Tuning a minibinder against YjaB

The target is the bacterial putative N-acetyltransferase YjaB: MTTSIRSSRPSDFPRTLDIWRSAVMATHDFLTVEDFAAIEEMVATQYLPQAELWIAADVGDIALGFMGMTGAQIDALFVHADARGGGVGRALVEHAAALHPVLTVDVNEQNASGAGFYASLGFETTGRSPVDDDGRPYPLLHLRRS

The starting design is an 84-residue minibinder: MKNISPKELLRRVAPLLREIIEAAKKKGRKKAKKTSWKFIFDFLDAVRAGEGPEKFEAIFYKHFGDDPEAVALFEEFIKELEAQ

Here is the predicted structure of the unmutated complex.
Amino acid sequence: MTTSIRSSRPSDFPRTLDIWRSAVMATHDFLTVEDFAAIEEMVATQYLPQAELWIAADVGDIALGFMGMTGAQIDALFVHADARGGGVGRALVEHAAALHPVLTVDVNEQNASGAGFYASLGFETTGRSPVDDDGRPYPLLHLRRS
Amino acid sequence: MKNISPKELLRRVAPLLREIIEAAKKKGRKKAKKTSWKFIFDFLDAVRAGEGPEKFEAIFYKHFGDDPEAVALFEEFIKELEAQ
């Protein structure tokens, strides 16, 4: 593996937005276009420009994926679609696991590939919300890794 | 199109993009889904730069202008939008 994990810096945006767009396009077909656009606006203008992230980068320091955390909660984990299957997501979660013995994450129930990814890393479902944090009809699975 | 918000345009164009993707799939063309998302991303970038609805048609032709079937579907879509 030639992926390194580092703290984000302001210049990683807008590459982090490119990563988010490519990943969500690949895994979130259940979103309406208008909901995608609303979420993208929040991510592009409010979340990513100011986010403190862990960046998974290649040997040339090109960002391949990122992870945001609040304590032991993984708030966001996205891998660029072109970099999928190369262990980038695993490297990010393993980095988080080195910092916290217990991790939590929420994943859309309709995102089967995302749920499968976390299950392969030892996360188990501990609960479910019928709507997302903004009240949209996209149920969340609450996952925990100990 | 002058009086339609970017959000409403995106909602209305989603069925059109699905139809374009399905038509391309029947002809063994695999790039239509990716092309459709590039169109959406370019439109969102334009909206954020303050250029939104007036660029909608130009961005569509940028991505689909060499696909006569997609253009025909789009032109009917625009005709229907302007009739409302």

The site on YjaB combines a hydrophobic patch (M25, V33, F36) with a basic residue, R21, and several acidic ones (D29, E34, E40, E41). The binder meets it mainly with helix 2, helped by helix 1. All structures and effects on binding here are computed predictions, not measurements. Each step makes substitutions in the parent sequence, meaning the best design so far, and is compared with it.

1. What does F41Y's ring chemistry do when paired with a second tyrosine, as F41->Y + R48->Y? On binder helix 2, F41 rests against target R21, M25 and F36, while R48 forms salt bridges with target E40 and E41, close to the like-charged R21. Result: computed binding goes down sharply. The model cannot place the binder reliably. Lost charge pairing or a hydroxyl in the hydrophobic patch could be responsible.

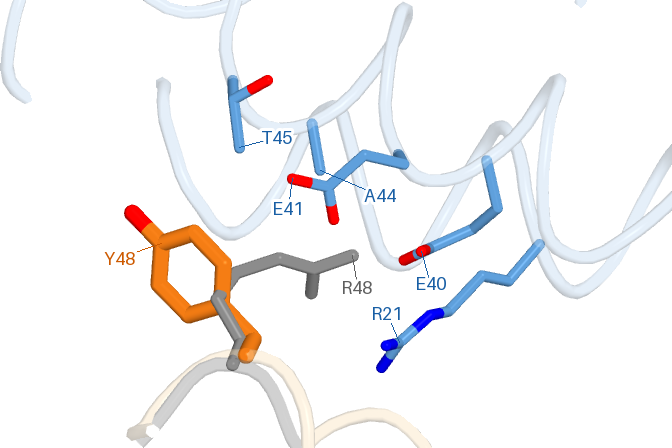
R48->Y, with the variant overlaid on the earlier design's pose, showing the old side chain in gray, the new in orange and target R21, E40, E41, A44 and T45 in blue. Throughout, dashed lines are the polar contacts of just the one model drawn; the text follows the consensus of the predictions, so the two can differ.

2. What about R48->K alone? This keeps a positive charge at the position facing target E40 and E41. Result: the variant is expected to be a weaker binder, and its placement is uncertain. Arginine's longer reach and broad guanidinium group may span the glutamates better than lysine's amine.

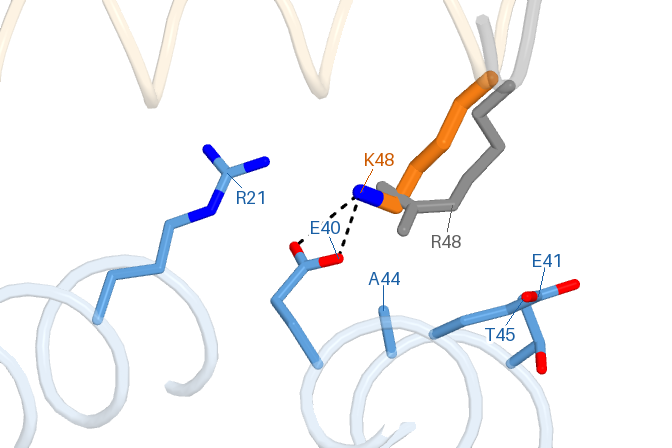
R48->K beside target R21, E40, E41, A44 and T45.

3. How does W37->K fare? This helix 2 tryptophan lies against target M25 and F36. Result: computed binding is about the same, so the parent sequence stays. K37 touches target F36 and forms a salt bridge with D29. Binder K38, I40 and F41 also gain contacts with target M25, A37 and E40, respectively, which may offset the loss of the large ring.

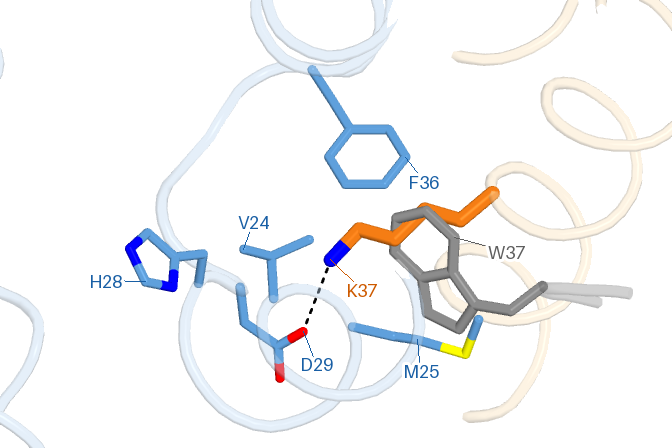
W37->K with target V24, M25, H28, D29 and F36.

4. What happens with R11->T + D45->R? Binder R11, on helix 1, touches target E34, and D45, on helix 2, forms a salt bridge with target R21. Result: the pair is strongly disfavored by the calculation, and no dependable complex emerges. Repulsion between the new arginine and target R21 is plausible, though R11->T may contribute.

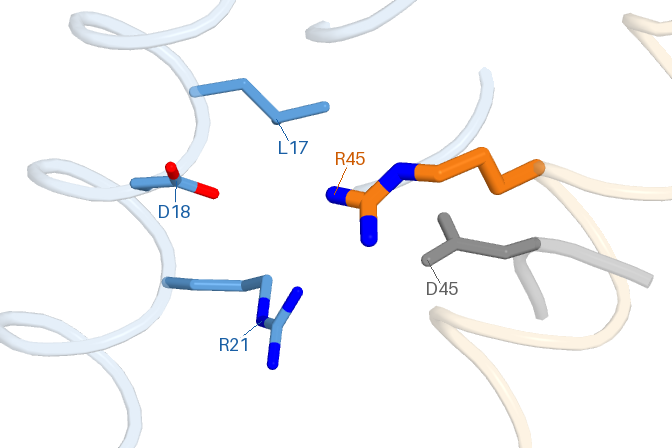
D45->R near target L17, D18 and R21.

5. What does D45->T do? A small, neutral, polar side chain replaces the acid paired with target R21. Result: computed binding drops steeply. The binder's position becomes uncertain, and this single substitution suggests that the salt bridge matters.

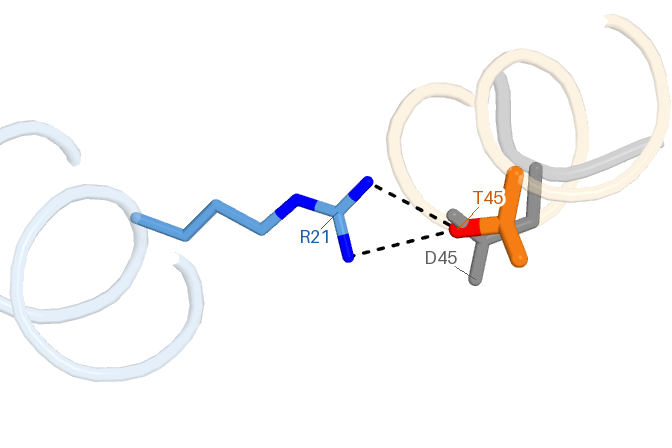
D45->T and target R21.

6. Does K7->R make a difference? K7 sits on binder helix 1 without a lasting target contact. Result: predicted affinity is essentially unchanged, and the substitution is not kept. Arginine does not engage the target either, which probably explains the tie.

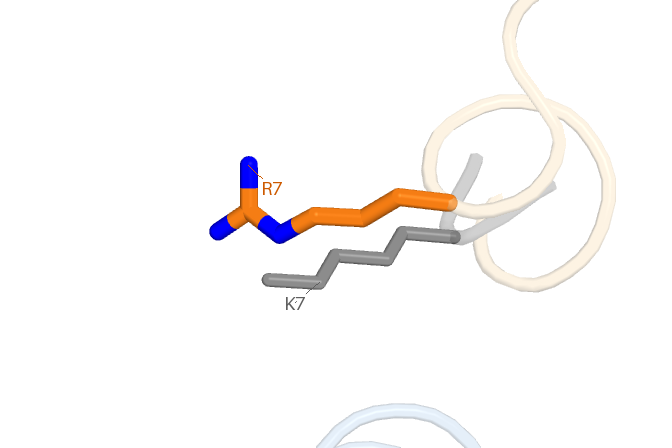
K7->R, with no target residue near enough to draw.

7. How about K33->M? Binder K33, on helix 2, forms a salt bridge with D29 in a target loop. Result: the substitution is expected to reduce affinity, and the docking is unreliable. Methionine has a similar length but no charge, so the missing amine is the likely cause.

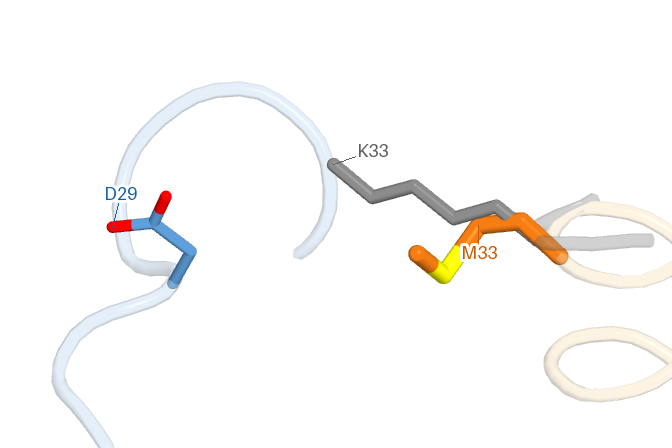
K33->M and target D29.

8. What follows from D45->N? Asparagine keeps the shape of the aspartate that pairs with target R21, but is neutral. Result: computed binding goes down, though less than with threonine. The model is unsure where the binder sits. Similar shape and hydrogen bonding ability apparently replace only part of what the charge provides.

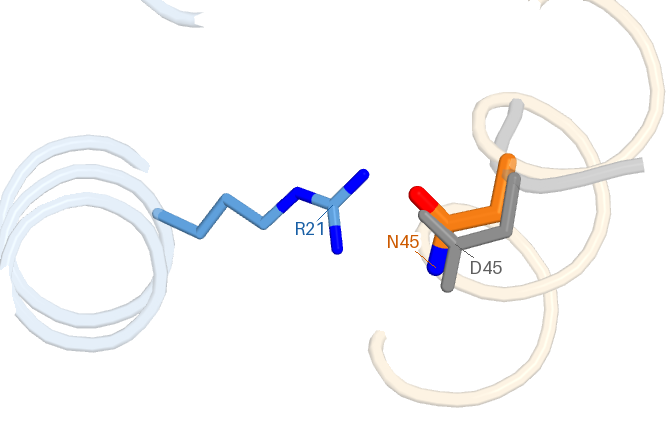
D45->N and target R21, with the variant overlaid on the earlier design's pose.

9. And D45->L? The partner of target R21 now becomes a hydrocarbon side chain. Result: this is expected to be a much weaker binder, with no trustworthy placement. Leucine can neither pair with arginine's charge nor accept its hydrogen bonds, which probably accounts for the loss.

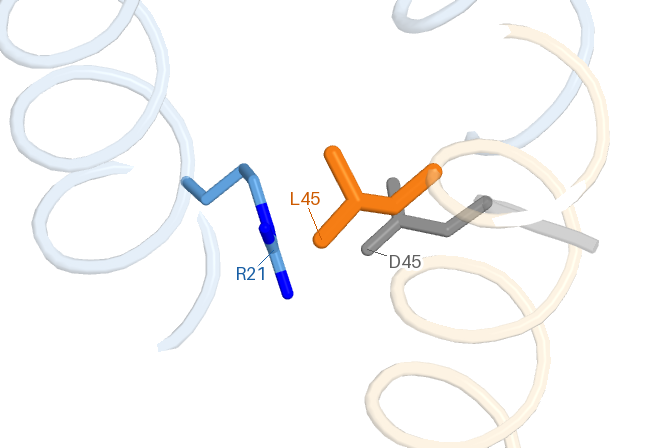
D45->L and target R21.

10. What is the effect of F41->L + P53->S? Binder F41 contacts target R21, M25 and F36, while P53, on helix 3, has no consistent contact. Result: computed binding holds about level, and the starting design remains the parent sequence. L41 keeps target R21 and F36 but loses M25, S53 stays out of the interface, and binder R48 loses its salt bridge to target E41. An aromatic ring seems dispensable at position 41.

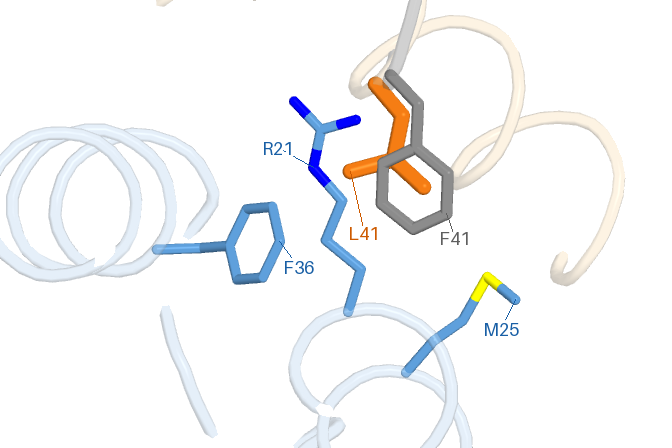
F41->L with target R21, M25 and F36.

11. What does the charge reversal R18->E do? Binder R18, on helix 1, makes no persistent contact with the target. Result: computed binding goes up, and this becomes the parent sequence. E18 touches target V33 and hydrogen bonds to its backbone. Binder L17 now reaches V33 too, K33 hydrogen bonds to the backbone of target L31, and K38 meets target M25. A carboxylate can accept a hydrogen bond from a backbone amide, which may help seat both helices.

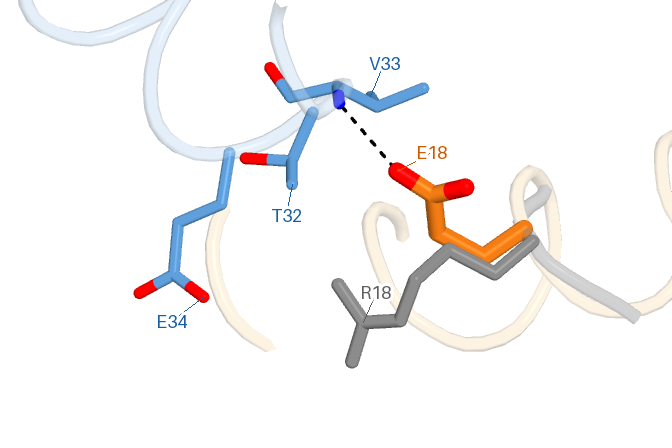
R18->E near target T32, V33 and E34, with the old binder overlaid on the new pose.

12. How does L17->V + D45->G compare? Binder L17, on helix 1, leans on target V33, and D45 pairs with target R21. Result: the pair is expected to reduce affinity greatly, leaving the complex poorly defined. Glycine removes the charge and tends to loosen helices, in keeping with the other losses at position 45, but the shorter valine may share the blame.

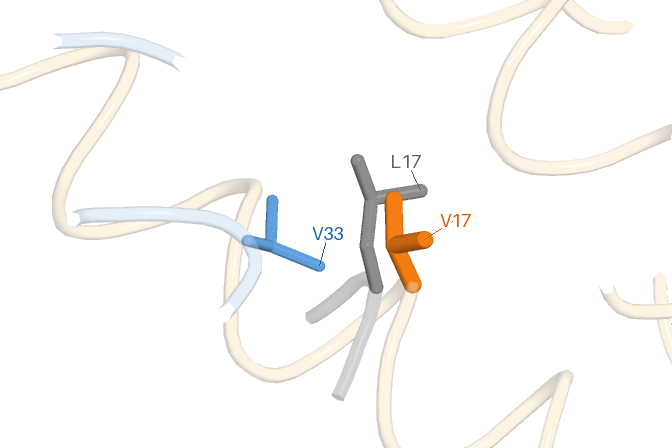
L17->V and target V33.

13. What comes of A14->V + E18->R? On helix 1, A14 now touches target E34, while E18 bonds to the backbone of target V33. Result: the variant is disfavored by the calculation. V14 still contacts E34, and R18 exchanges the V33 contacts for a salt bridge with E34. Undoing step 11 is a likely cause despite that new bridge, although valine's effect is not isolated.

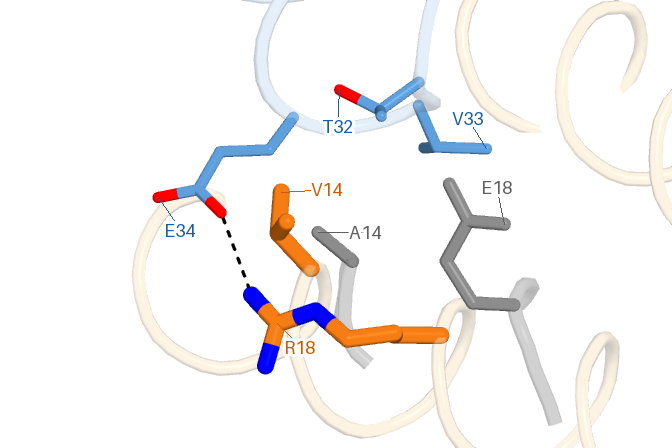
A14->V + E18->R with target T32, V33 and E34.

14. What happens with L44->P? Binder L44 sits within helix 2, against target E40. Result: computed binding falls a long way, and the model finds no reliable arrangement. Proline lacks a backbone amide hydrogen and may distort the helix that presents binder D45 and R48.

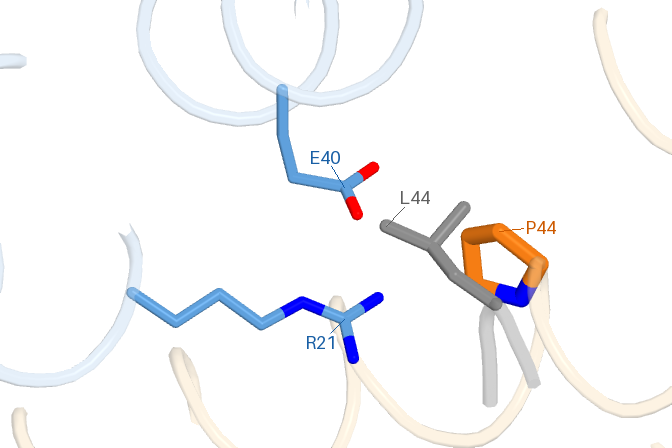
L44->P near target R21 and E40.

15. What about swapping charges with E18->K + K33->E? Binder E18 hydrogen bonds to the backbone of target V33, and K33 to that of target D29 and L31. Result: the variant is expected to be a far weaker binder, with uncertain docking. Each substitution reverses a hydrogen bonding role, and E33 may also repel target D29. Either could drive the loss.

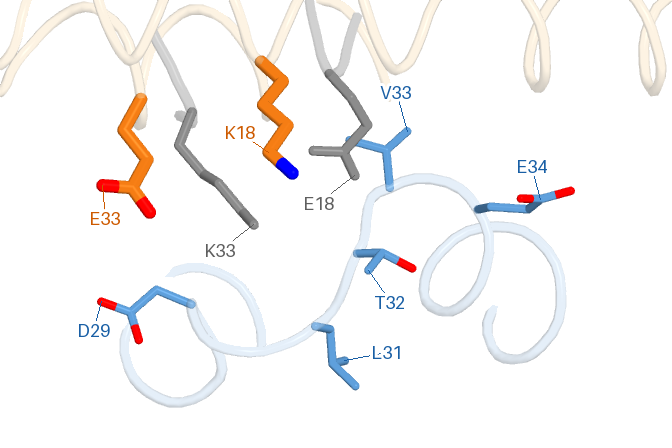
E18->K + K33->E with target D29, L31, T32, V33 and E34.

16. How does F41->P fare? The binder's phenylalanine covers target R21, M25 and F36. Result: computed binding goes down. P41 retains only the contact with R21, so lost hydrophobic coverage is a likely reason, perhaps along with strain in helix 2.

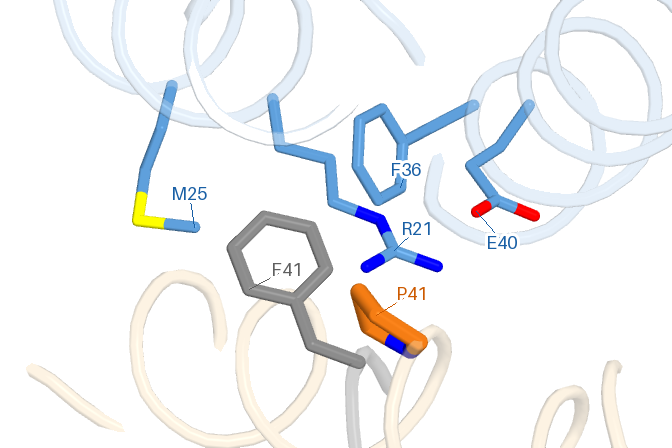
F41->P with target R21, M25, F36 and E40.

17. What does W37->K do in the current parent sequence? Here binder W37 lies against target V24, M25 and F36. Result: the substitution is expected to enhance affinity greatly, and it is carried forward. K37 touches target M25 and F36, hydrogen bonds to the backbone of V24 and M25, and forms a salt bridge with D29. Lysine seems suited to this spot, with a hydrocarbon stem for the patch and a charged tip for its polar edge. The same substitution is neutral in step 3, and the backgrounds differ only by R18->E, which may position the binder to exploit it.

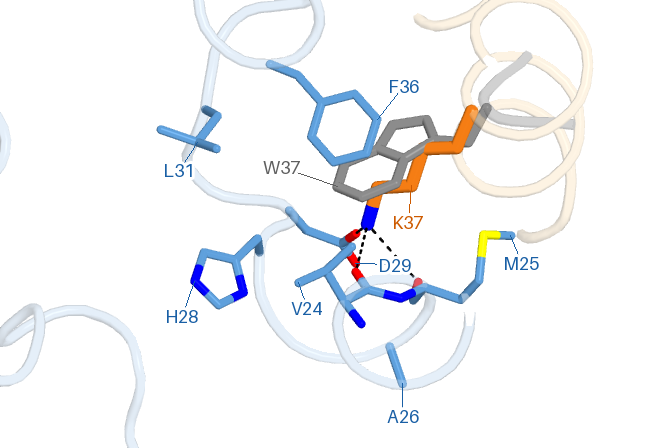
W37->K with target V24, M25, A26, H28, D29, L31 and F36.

18. What is the effect of A14->L + F41->L? Binder A14 touches target V33 and E34, and F41 touches target R21, M25, F36 and E40. Result: the pair is favored by the calculation and joins the parent sequence. L14 keeps alanine's partners, while L41 keeps all of phenylalanine's except M25. Binder K33 and S36 gain contacts with target T32 and V33, respectively, and K37 bonds to the backbone of target L31. Meanwhile binder L10 leaves target A37, L17 leaves V33, and E18 loses its backbone hydrogen bond. The interface may be settling into a better fit, but neither leucine can be credited alone.

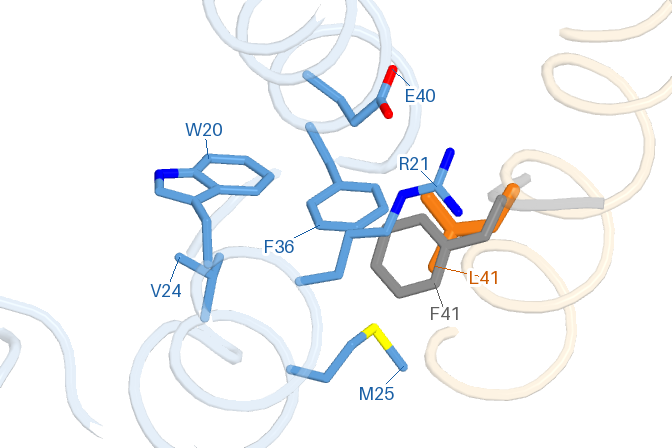
F41->L with target W20, R21, V24, M25, F36 and E40.

The best design overall carries A14->L + R18->E + W37->K + F41->L. It has a confidently modelled interface and is expected to be a much stronger binder than the starting design.

Its sequence is: MKNISPKELLRRVLPLLEEIIEAAKKKGRKKAKKTSKKFILDFLDAVRAGEGPEKFEAIFYKHFGDDPEAVALFEEFIKELEAQ

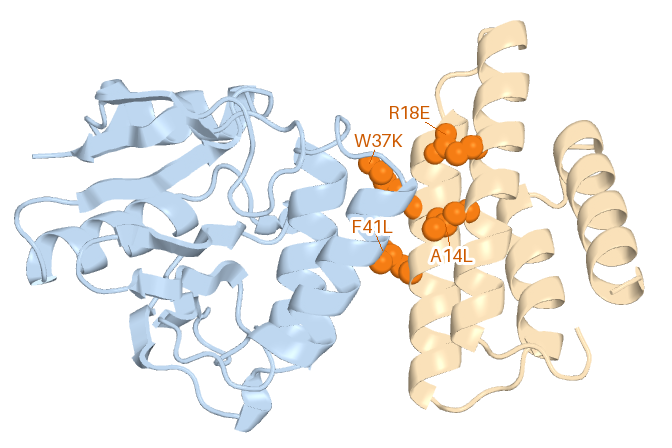
The final complex, with the target in pale blue, the binder in pale orange and side chains that differ from the start as orange spheres.

For this target, the predictions favor an intact helix 2 that covers the hydrophobic patch and has charged anchors toward both ends. At one end, they favor aspartate at binder position 45, opposite target R21, and arginine at 48, opposite target E40 and E41. Even asparagine and lysine, their respective close relatives, lower computed binding. At the other end, they favor lysines at 33 and 37, which hydrogen bond to the backbone of the target loop around D29 and L31.

Between those anchors, leucine or phenylalanine at binder position 41 covers target R21 and F36, and I40 meets target A37. On helix 1, L14 lies against target V33 and E34 and is favored together with L41. Glutamate at 18 is favored too, and K37's predicted benefit appears only alongside it, although E18's own hydrogen bond is absent from the final model. The predictions argue against proline at binder position 41 or 44, against removing or reversing the charges at 33 and 45, and against dismissing a neutral substitution before trying it in an improved background.